User: The target is a SnoaL-like domain-containing protein from the Terrabacteria group.

Target sequence: MTLSYAAGHDLLDALVEARMRYDGDAFTALFAEEAQVSLDPFTAPLTGHNALRAYLLEAAEAERHYDLAVERHWVSGDTVLAAWHASWTRRTDESKVRQAGFLAAEVGGDGRIVRLRLWTVTREPLAG

Starting nanobody, numbered sequentially along the chain: EVQLVESGGGLVQPGGSLRLSCAASGFYFSWRSMSWVRQAPGKGLEWVSYISTGSANINYADSVKGRFTISRDNSKNTLYLQMNSLRAEDTASYYCARHFGADEDIDVWGQGTLVTVSS

Predicted complex (target, then binder):
Amino acid sequence: MTLSYAAGHDLLDALVEARMRYDGDAFTALFAEEAQVSLDPFTAPLTGHNALRAYLLEAAEAERHYDLAVERHWVSGDTVLAAWHASWTRRTDESKVRQAGFLAAEVGGDGRIVRLRLWTVTREPLAG
Amino acid sequence: EVQLVESGGGLVQPGGSLRLSCAASGFYFSWRSMSWVRQAPGKGLEWVSYISTGSANINYADSVKGRFTISRDNSKNTLYLQMNSLRAEDTASYYCARHFGADEDIDVWGQGTLVTVSS
């Protein structure tokens, strides 16, 4: 399957919107039932919709004022690539967390993500 | 070519209202956080307001809270600033600005629109 540049844009737009809203239904609808999501290359991936919903619930409990921006994207075959930036206030100590990262989203034949991989750099939280 | 074009500036009396618009092109507007920044004659830049990609996070400088409202229409690639209860000290050139990333430095500026608040 070869994705158009526009299809990659639309997928990322939906992904960003669902993540910023912590919308479990919209978020999981973008993923195949057994999709794997690697938040970090050295830990086991999240697998399937229940794990993804749990991840969003944990994120909502840990974050305030979550802000996400996409710098740019590319499409290579069945894979959408993007450079992105995020920031939020950590609820436990009110510190400001900033992240920058890259993602690769492999898309299956039905248009849903089958594998999402993230690479992130997190800047030291600023004292609240 | 990435462009931000402001409009809506002009002369207004104290206590009056004005709505600024910023037309964005050459990039995916809905993916970028935006700000308004102003510069009074002979003064430095003063950040005015910030809005995130989905309007989930909105912030204002203390000097304008309660009087100014930032908004965006992602379907029209347009950023807005509604300015109410204008004061002489609001006189400035107002710039539309695009952030590099979420809560990151500004990487693209418009050319500005002049607001003059004068009796």

Reply: All structures and binding effects discussed here are computed predictions, not measurements.

User: What does W31S do in the binder's CDR1?

Reply: Predicted affinity falls sharply. Binder Trp31 lies against the target's His9, Leu12, Val70 and His73, hydrogen-bonds to Asp13 and pairs its backbone with that of Val70. With serine, no reliable bound arrangement emerges, probably because so small a side chain cannot span the target's helix and strand.

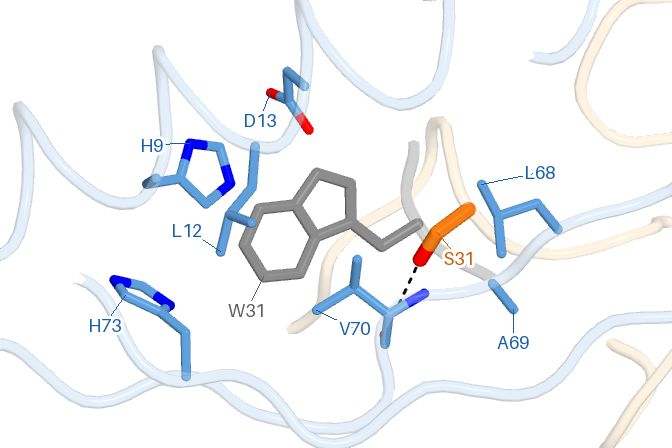
W31S near target His9, Leu12, Asp13, Val70 and His73, with the old side chain gray, the new one orange and target residues blue. Dashes in these pictures mark polar contacts in a single prediction; the description keeps to bonds found in a majority of the models.

User: What about S33R, in the same loop?

Reply: Predicted affinity rises, making this the running best. Binder Ser33 hydrogen-bonds to target Asp67, whereas arginine reaches target His85. Nearby, the binder loses some hydrogen bonds, but its Arg32 gains a salt bridge to Glu71, and its Ser52 and Thr53 engage Asp67. The benefit may come from this wider rearrangement.

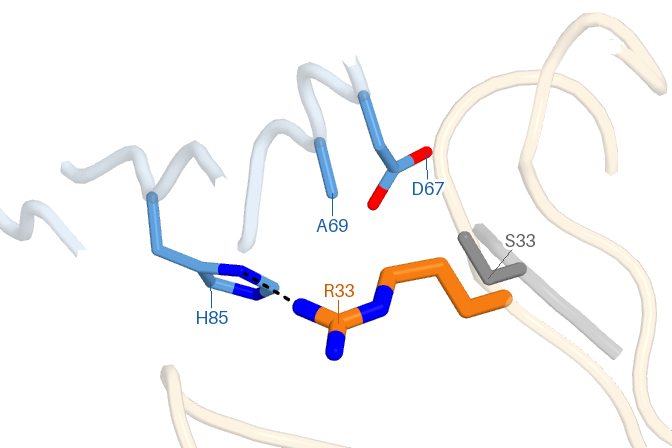
S33R with target Asp67, Ala69 and His85.

User: How does N57L in CDR2 fare?

Reply: It lowers predicted affinity, so Asn57 stays. The binder's asparagine hydrogen-bonds to the backbone of His65 in a target loop. Leucine only grazes that residue, and its lack of a polar side-chain group plausibly explains the loss.

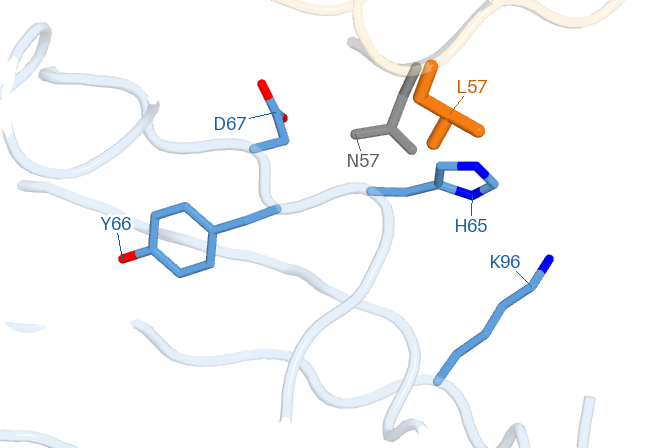
N57L with target His65, Tyr66, Asp67 and Lys96.

User: And S30D in CDR1?

Reply: Predicted affinity falls steeply. Binder Ser30 just brushes target Asp13, and the aspartate candidate has no dependable placement on the target. Repulsion between two neighboring negative charges is a likely cause.

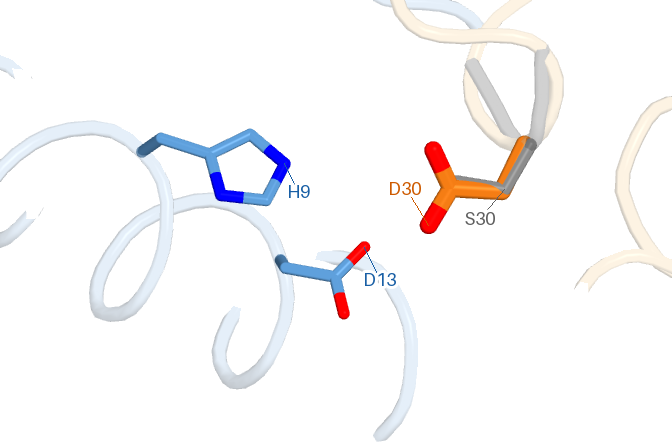
S30D laid onto the earlier design's pose, beside target His9 and Asp13.

User: What happens with T53R + G54S in CDR2?

Reply: There is a large fall in predicted affinity. Binder Thr53 hydrogen-bonds with target Asp67 and the Leu68 backbone while resting on Ala69, and binder Gly54 skims target Met20. The candidate yields no convincing complex. Larger side chains may crowd this close approach to the strand, though neither change can be blamed separately.

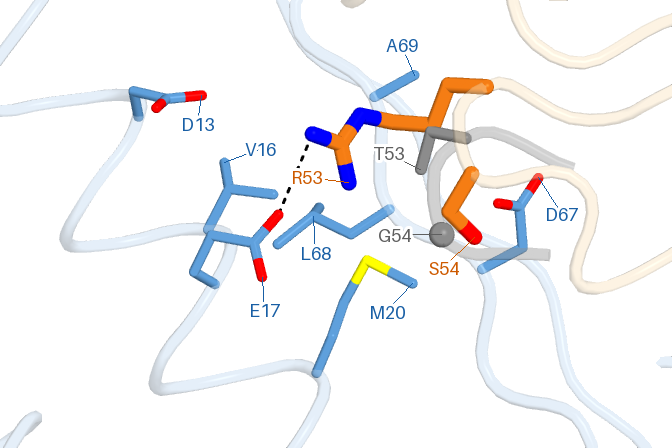
T53R + G54S with target Met20, Asp67, Leu68 and Ala69.

User: And R33W + G54S, across CDR1 and CDR2?

Reply: Predicted affinity falls far below the running best. Binder Arg33 lies against target His85 and binder Gly54 is near target Met20, but their replacements cannot be placed reliably. A rigid indole may fit poorly where flexible arginine sits, or the loop may need glycine.

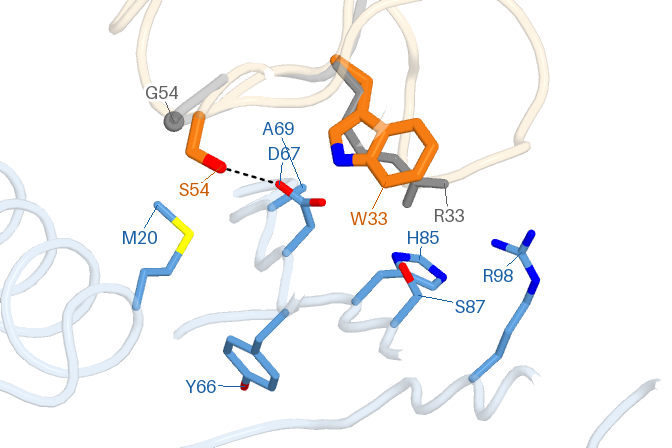
R33W + G54S with target Met20, Asp67, His85 and Ser87.

User: What does Y28R do in CDR1?

Reply: It raises predicted affinity and is carried forward. Binder Tyr28 rests against target Tyr5, His9 and His73, while arginine instead forms a salt bridge with Asp13 on the helix. Binder Trp31 also gains packing against Asp13. The charge pairing appears to outweigh losses elsewhere, including binder Arg32's salt bridge to Glu71 and Arg33's contact with His85.

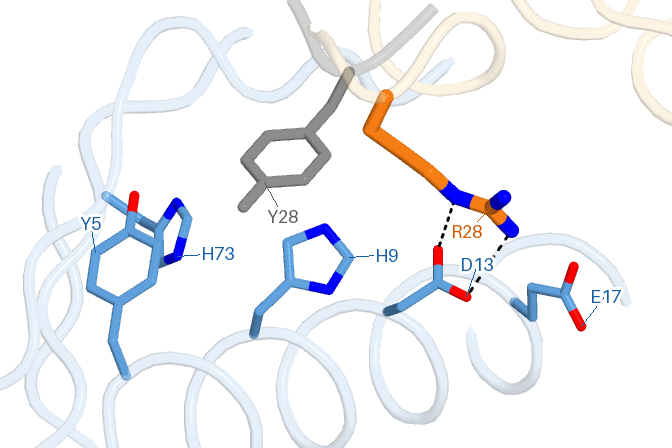
Y28R with target Tyr5, His9, Asp13 and His73.

User: How about T53L in CDR2?

Reply: Predicted affinity drops sharply. In the running best, binder Thr53 hydrogen-bonds to target Asp67 through both backbone and side chain, bonds to the Leu68 backbone, and nestles against Asp67 and Ala69. Leucine leaves the binding mode unresolved. Its added bulk, its missing hydroxyl or both could be responsible.

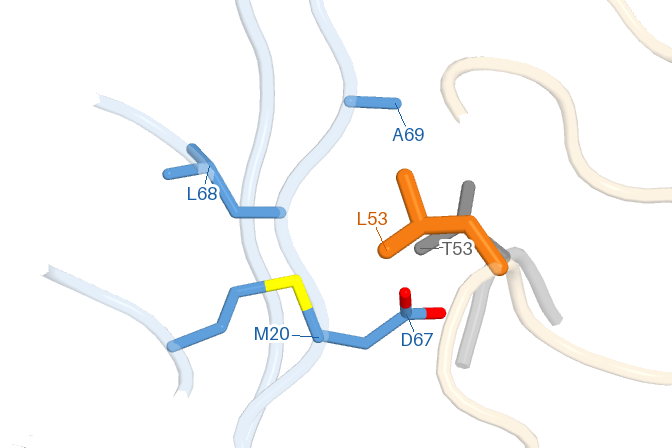
T53L with target Met20, Asp67, Leu68 and Ala69.

User: What comes of W31S + D103G, in CDR1 and CDR3?

Reply: Predicted affinity falls heavily, and no trustworthy complex emerges. The binder gives up both the broad packing of Trp31 and the charge that pairs its Asp103 with target Arg98. W31S is already very damaging alone in the starting design, so this says little about D103G.

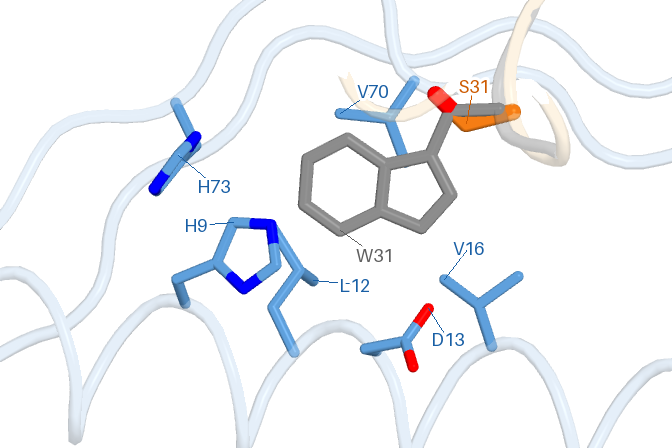
W31S laid onto the earlier design's pose, near target His9, Leu12, Asp13, Val70 and His73.

User: What about R32K + S52D, in CDR1 and CDR2?

Reply: Predicted affinity rises, and both changes join the running best. Binder Arg32 by now only grazes target Val70 and Glu71, whereas lysine hydrogen-bonds to both backbones. Binder Arg33 also gains a hydrogen bond to target Ser87. Binder Asp52 still lies against target Asp67, but replaces serine's hydrogen bond with a close like charge. Lysine may compensate for that apparent cost, although the two effects are not separated.

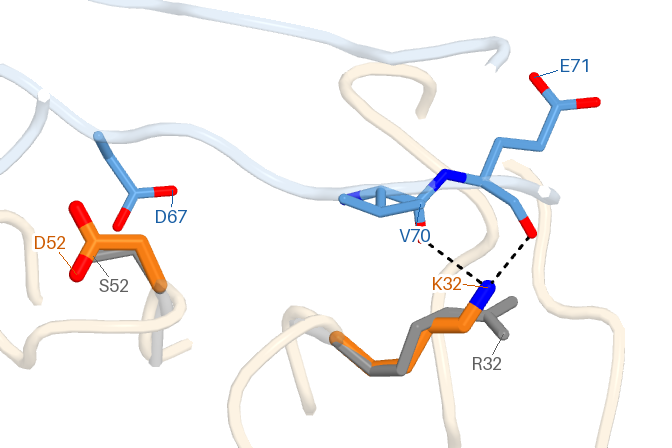
R32K + S52D with target Asp67, Val70 and Glu71.

User: How does R33S + I106F, in CDR1 and CDR3, compare?

Reply: It brings a steep fall in predicted affinity. Binder Arg33 now forms a salt bridge with target Asp67, lies against Ala69 and hydrogen-bonds to Ser87, while serine hardly reaches Asp67. Neither residue at binder position 106 contacts the target consistently. Losing arginine is the likelier cause, though an indirect effect of phenylalanine remains possible.

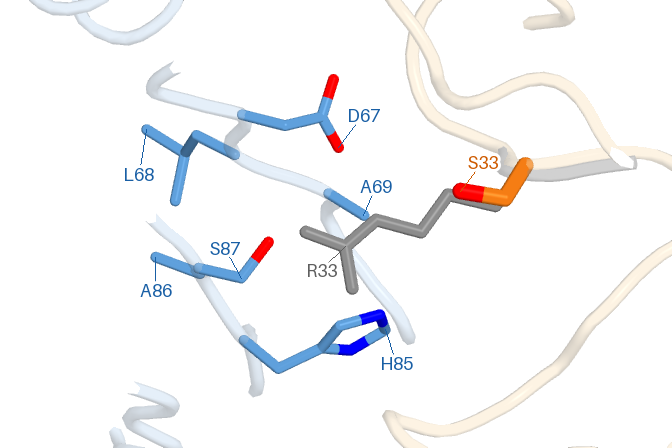
R33S with target Asp67, Ala69, His85 and Ser87.

User: And T53V in CDR2?

Reply: Predicted affinity falls by a wide margin. The binder's valine keeps the backbone hydrogen bond to target Asp67 and touches Met20 and Ala69, but loses threonine's side-chain bonds to Asp67 and the Leu68 backbone. New contacts elsewhere, with target His9 and His85, do not make up for it. Since valine is nearly threonine's shape, the hydroxyl seems to be what matters.

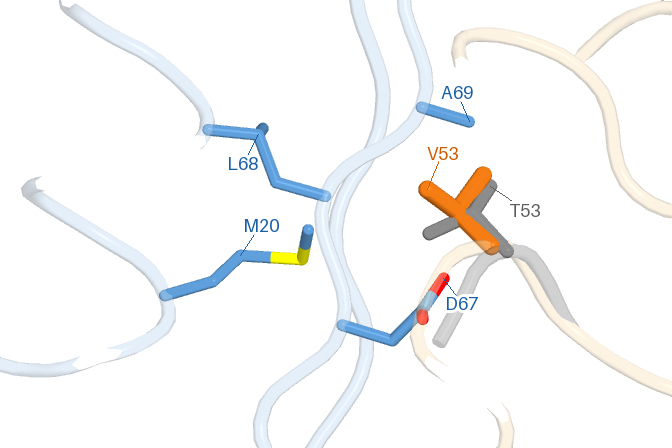
T53V with target Met20, Asp67, Leu68 and Ala69.

User: What does K32L + D52P do, in CDR1 and CDR2?

Reply: It lowers predicted affinity greatly. Leucine cannot make binder Lys32's hydrogen bonds to the target's Val70 and Glu71 backbones. Proline still touches target Asp67, but binder Thr53 and Ala56 lose their packing against Asp67 and His65, respectively. Lost polar bonds and a reshaped CDR2 may both contribute, despite removal of the like charge.

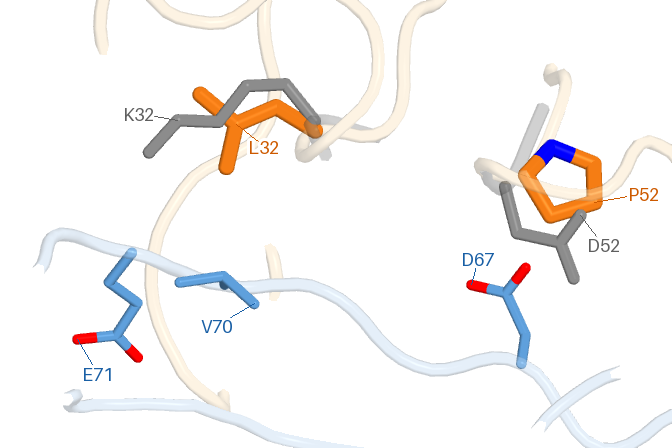
K32L + D52P with target Asp67, Val70 and Glu71.

User: What about F100L in CDR3?

Reply: Predicted affinity rises, and this candidate becomes the running best. Both side chains rest against target Glu71, so that contact alone does not explain the gain. Binder Glu104 acquires a salt bridge with target Arg98, suggesting that the smaller leucine lets the loop settle differently.

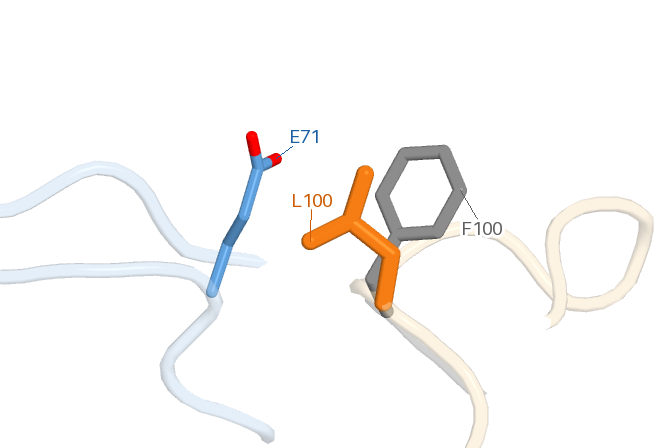
F100L with target Glu71.

User: How does T53R + G54E fare in CDR2?

Reply: Predicted affinity falls sharply, with no well-defined bound arrangement. The binder loses the Thr53 hydroxyl and also Gly54, whose backbone now hydrogen-bonds to target Asp67. Crowding or another negative charge near Asp67 could add to the damage.

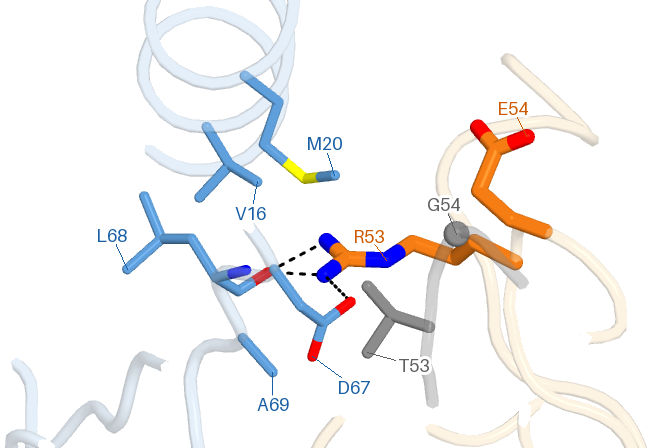
T53R + G54E with target Val16, Met20, Asp67, Leu68 and Ala69.

User: And R28Y + W31Y in CDR1?

Reply: The fall in predicted affinity is large, and the candidate has no reliable placement. It removes binder Arg28's salt bridge to target Asp13 and replaces the indole lying between helix and strand. Earlier designs accommodate Tyr28, which points to tyrosine being a poor substitute for Trp31, but that change is not isolated.

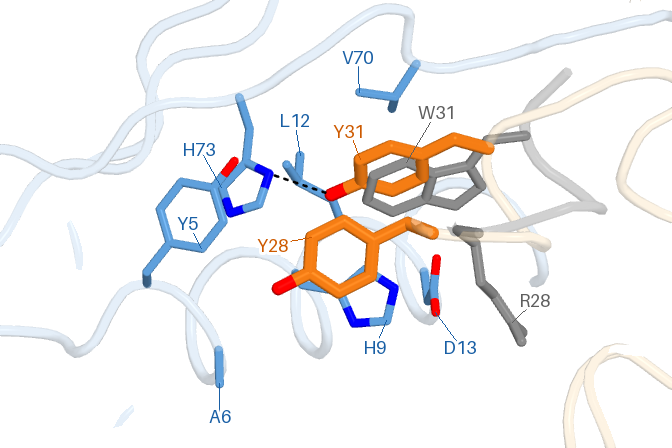
R28Y + W31Y with target Tyr5, His9, Leu12, Asp13, Val70 and His73.

User: Which design is best overall?

Reply: The one carrying Y28R + R32K + S33R + S52D + F100L. Its predicted affinity is far above that of the start, and its interface is modelled with confidence.

Its sequence is: EVQLVESGGGLVQPGGSLRLSCAASGFRFSWKRMSWVRQAPGKGLEWVSYIDTGSANINYADSVKGRFTISRDNSKNTLYLQMNSLRAEDTASYYCARHLGADEDIDVWGQGTLVTVSS

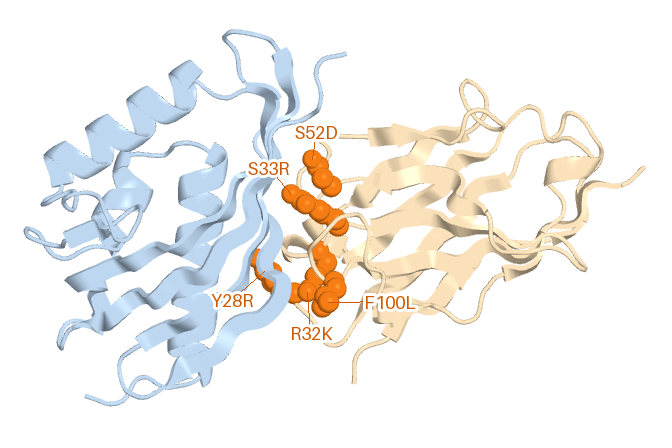
The whole final complex, with the target pale blue, the binder pale orange and side chains that differ from the start as orange spheres.

User: What does this target want from a binder?

Reply: The predictions favor two anchors on the binder: tryptophan at 31, spanning the target's helix and strand, and threonine at 53, offering a compact hydroxyl to target Asp67 and the Leu68 backbone.

Around them, they favor a positive CDR1, with Arg28 facing target Asp13, Arg33 facing Asp67 and Ser87, and Lys32 bonding to the Val70 and Glu71 backbones. Lys32 is supported only together with binder Asp52. The binder's polar Asn57 suits the backbone of target His65, and in CDR3 leucine is preferred to phenylalanine at 100, with Glu104 pairing with target Arg98.

The predictions argue against shrinking binder Trp31, placing an acid at 30 beside target Asp13, or trading the hydrogen-bonding side chains at 53 and 57 for hydrophobic ones. Keeping Gly54 also looks prudent, although it is only ever replaced alongside another change.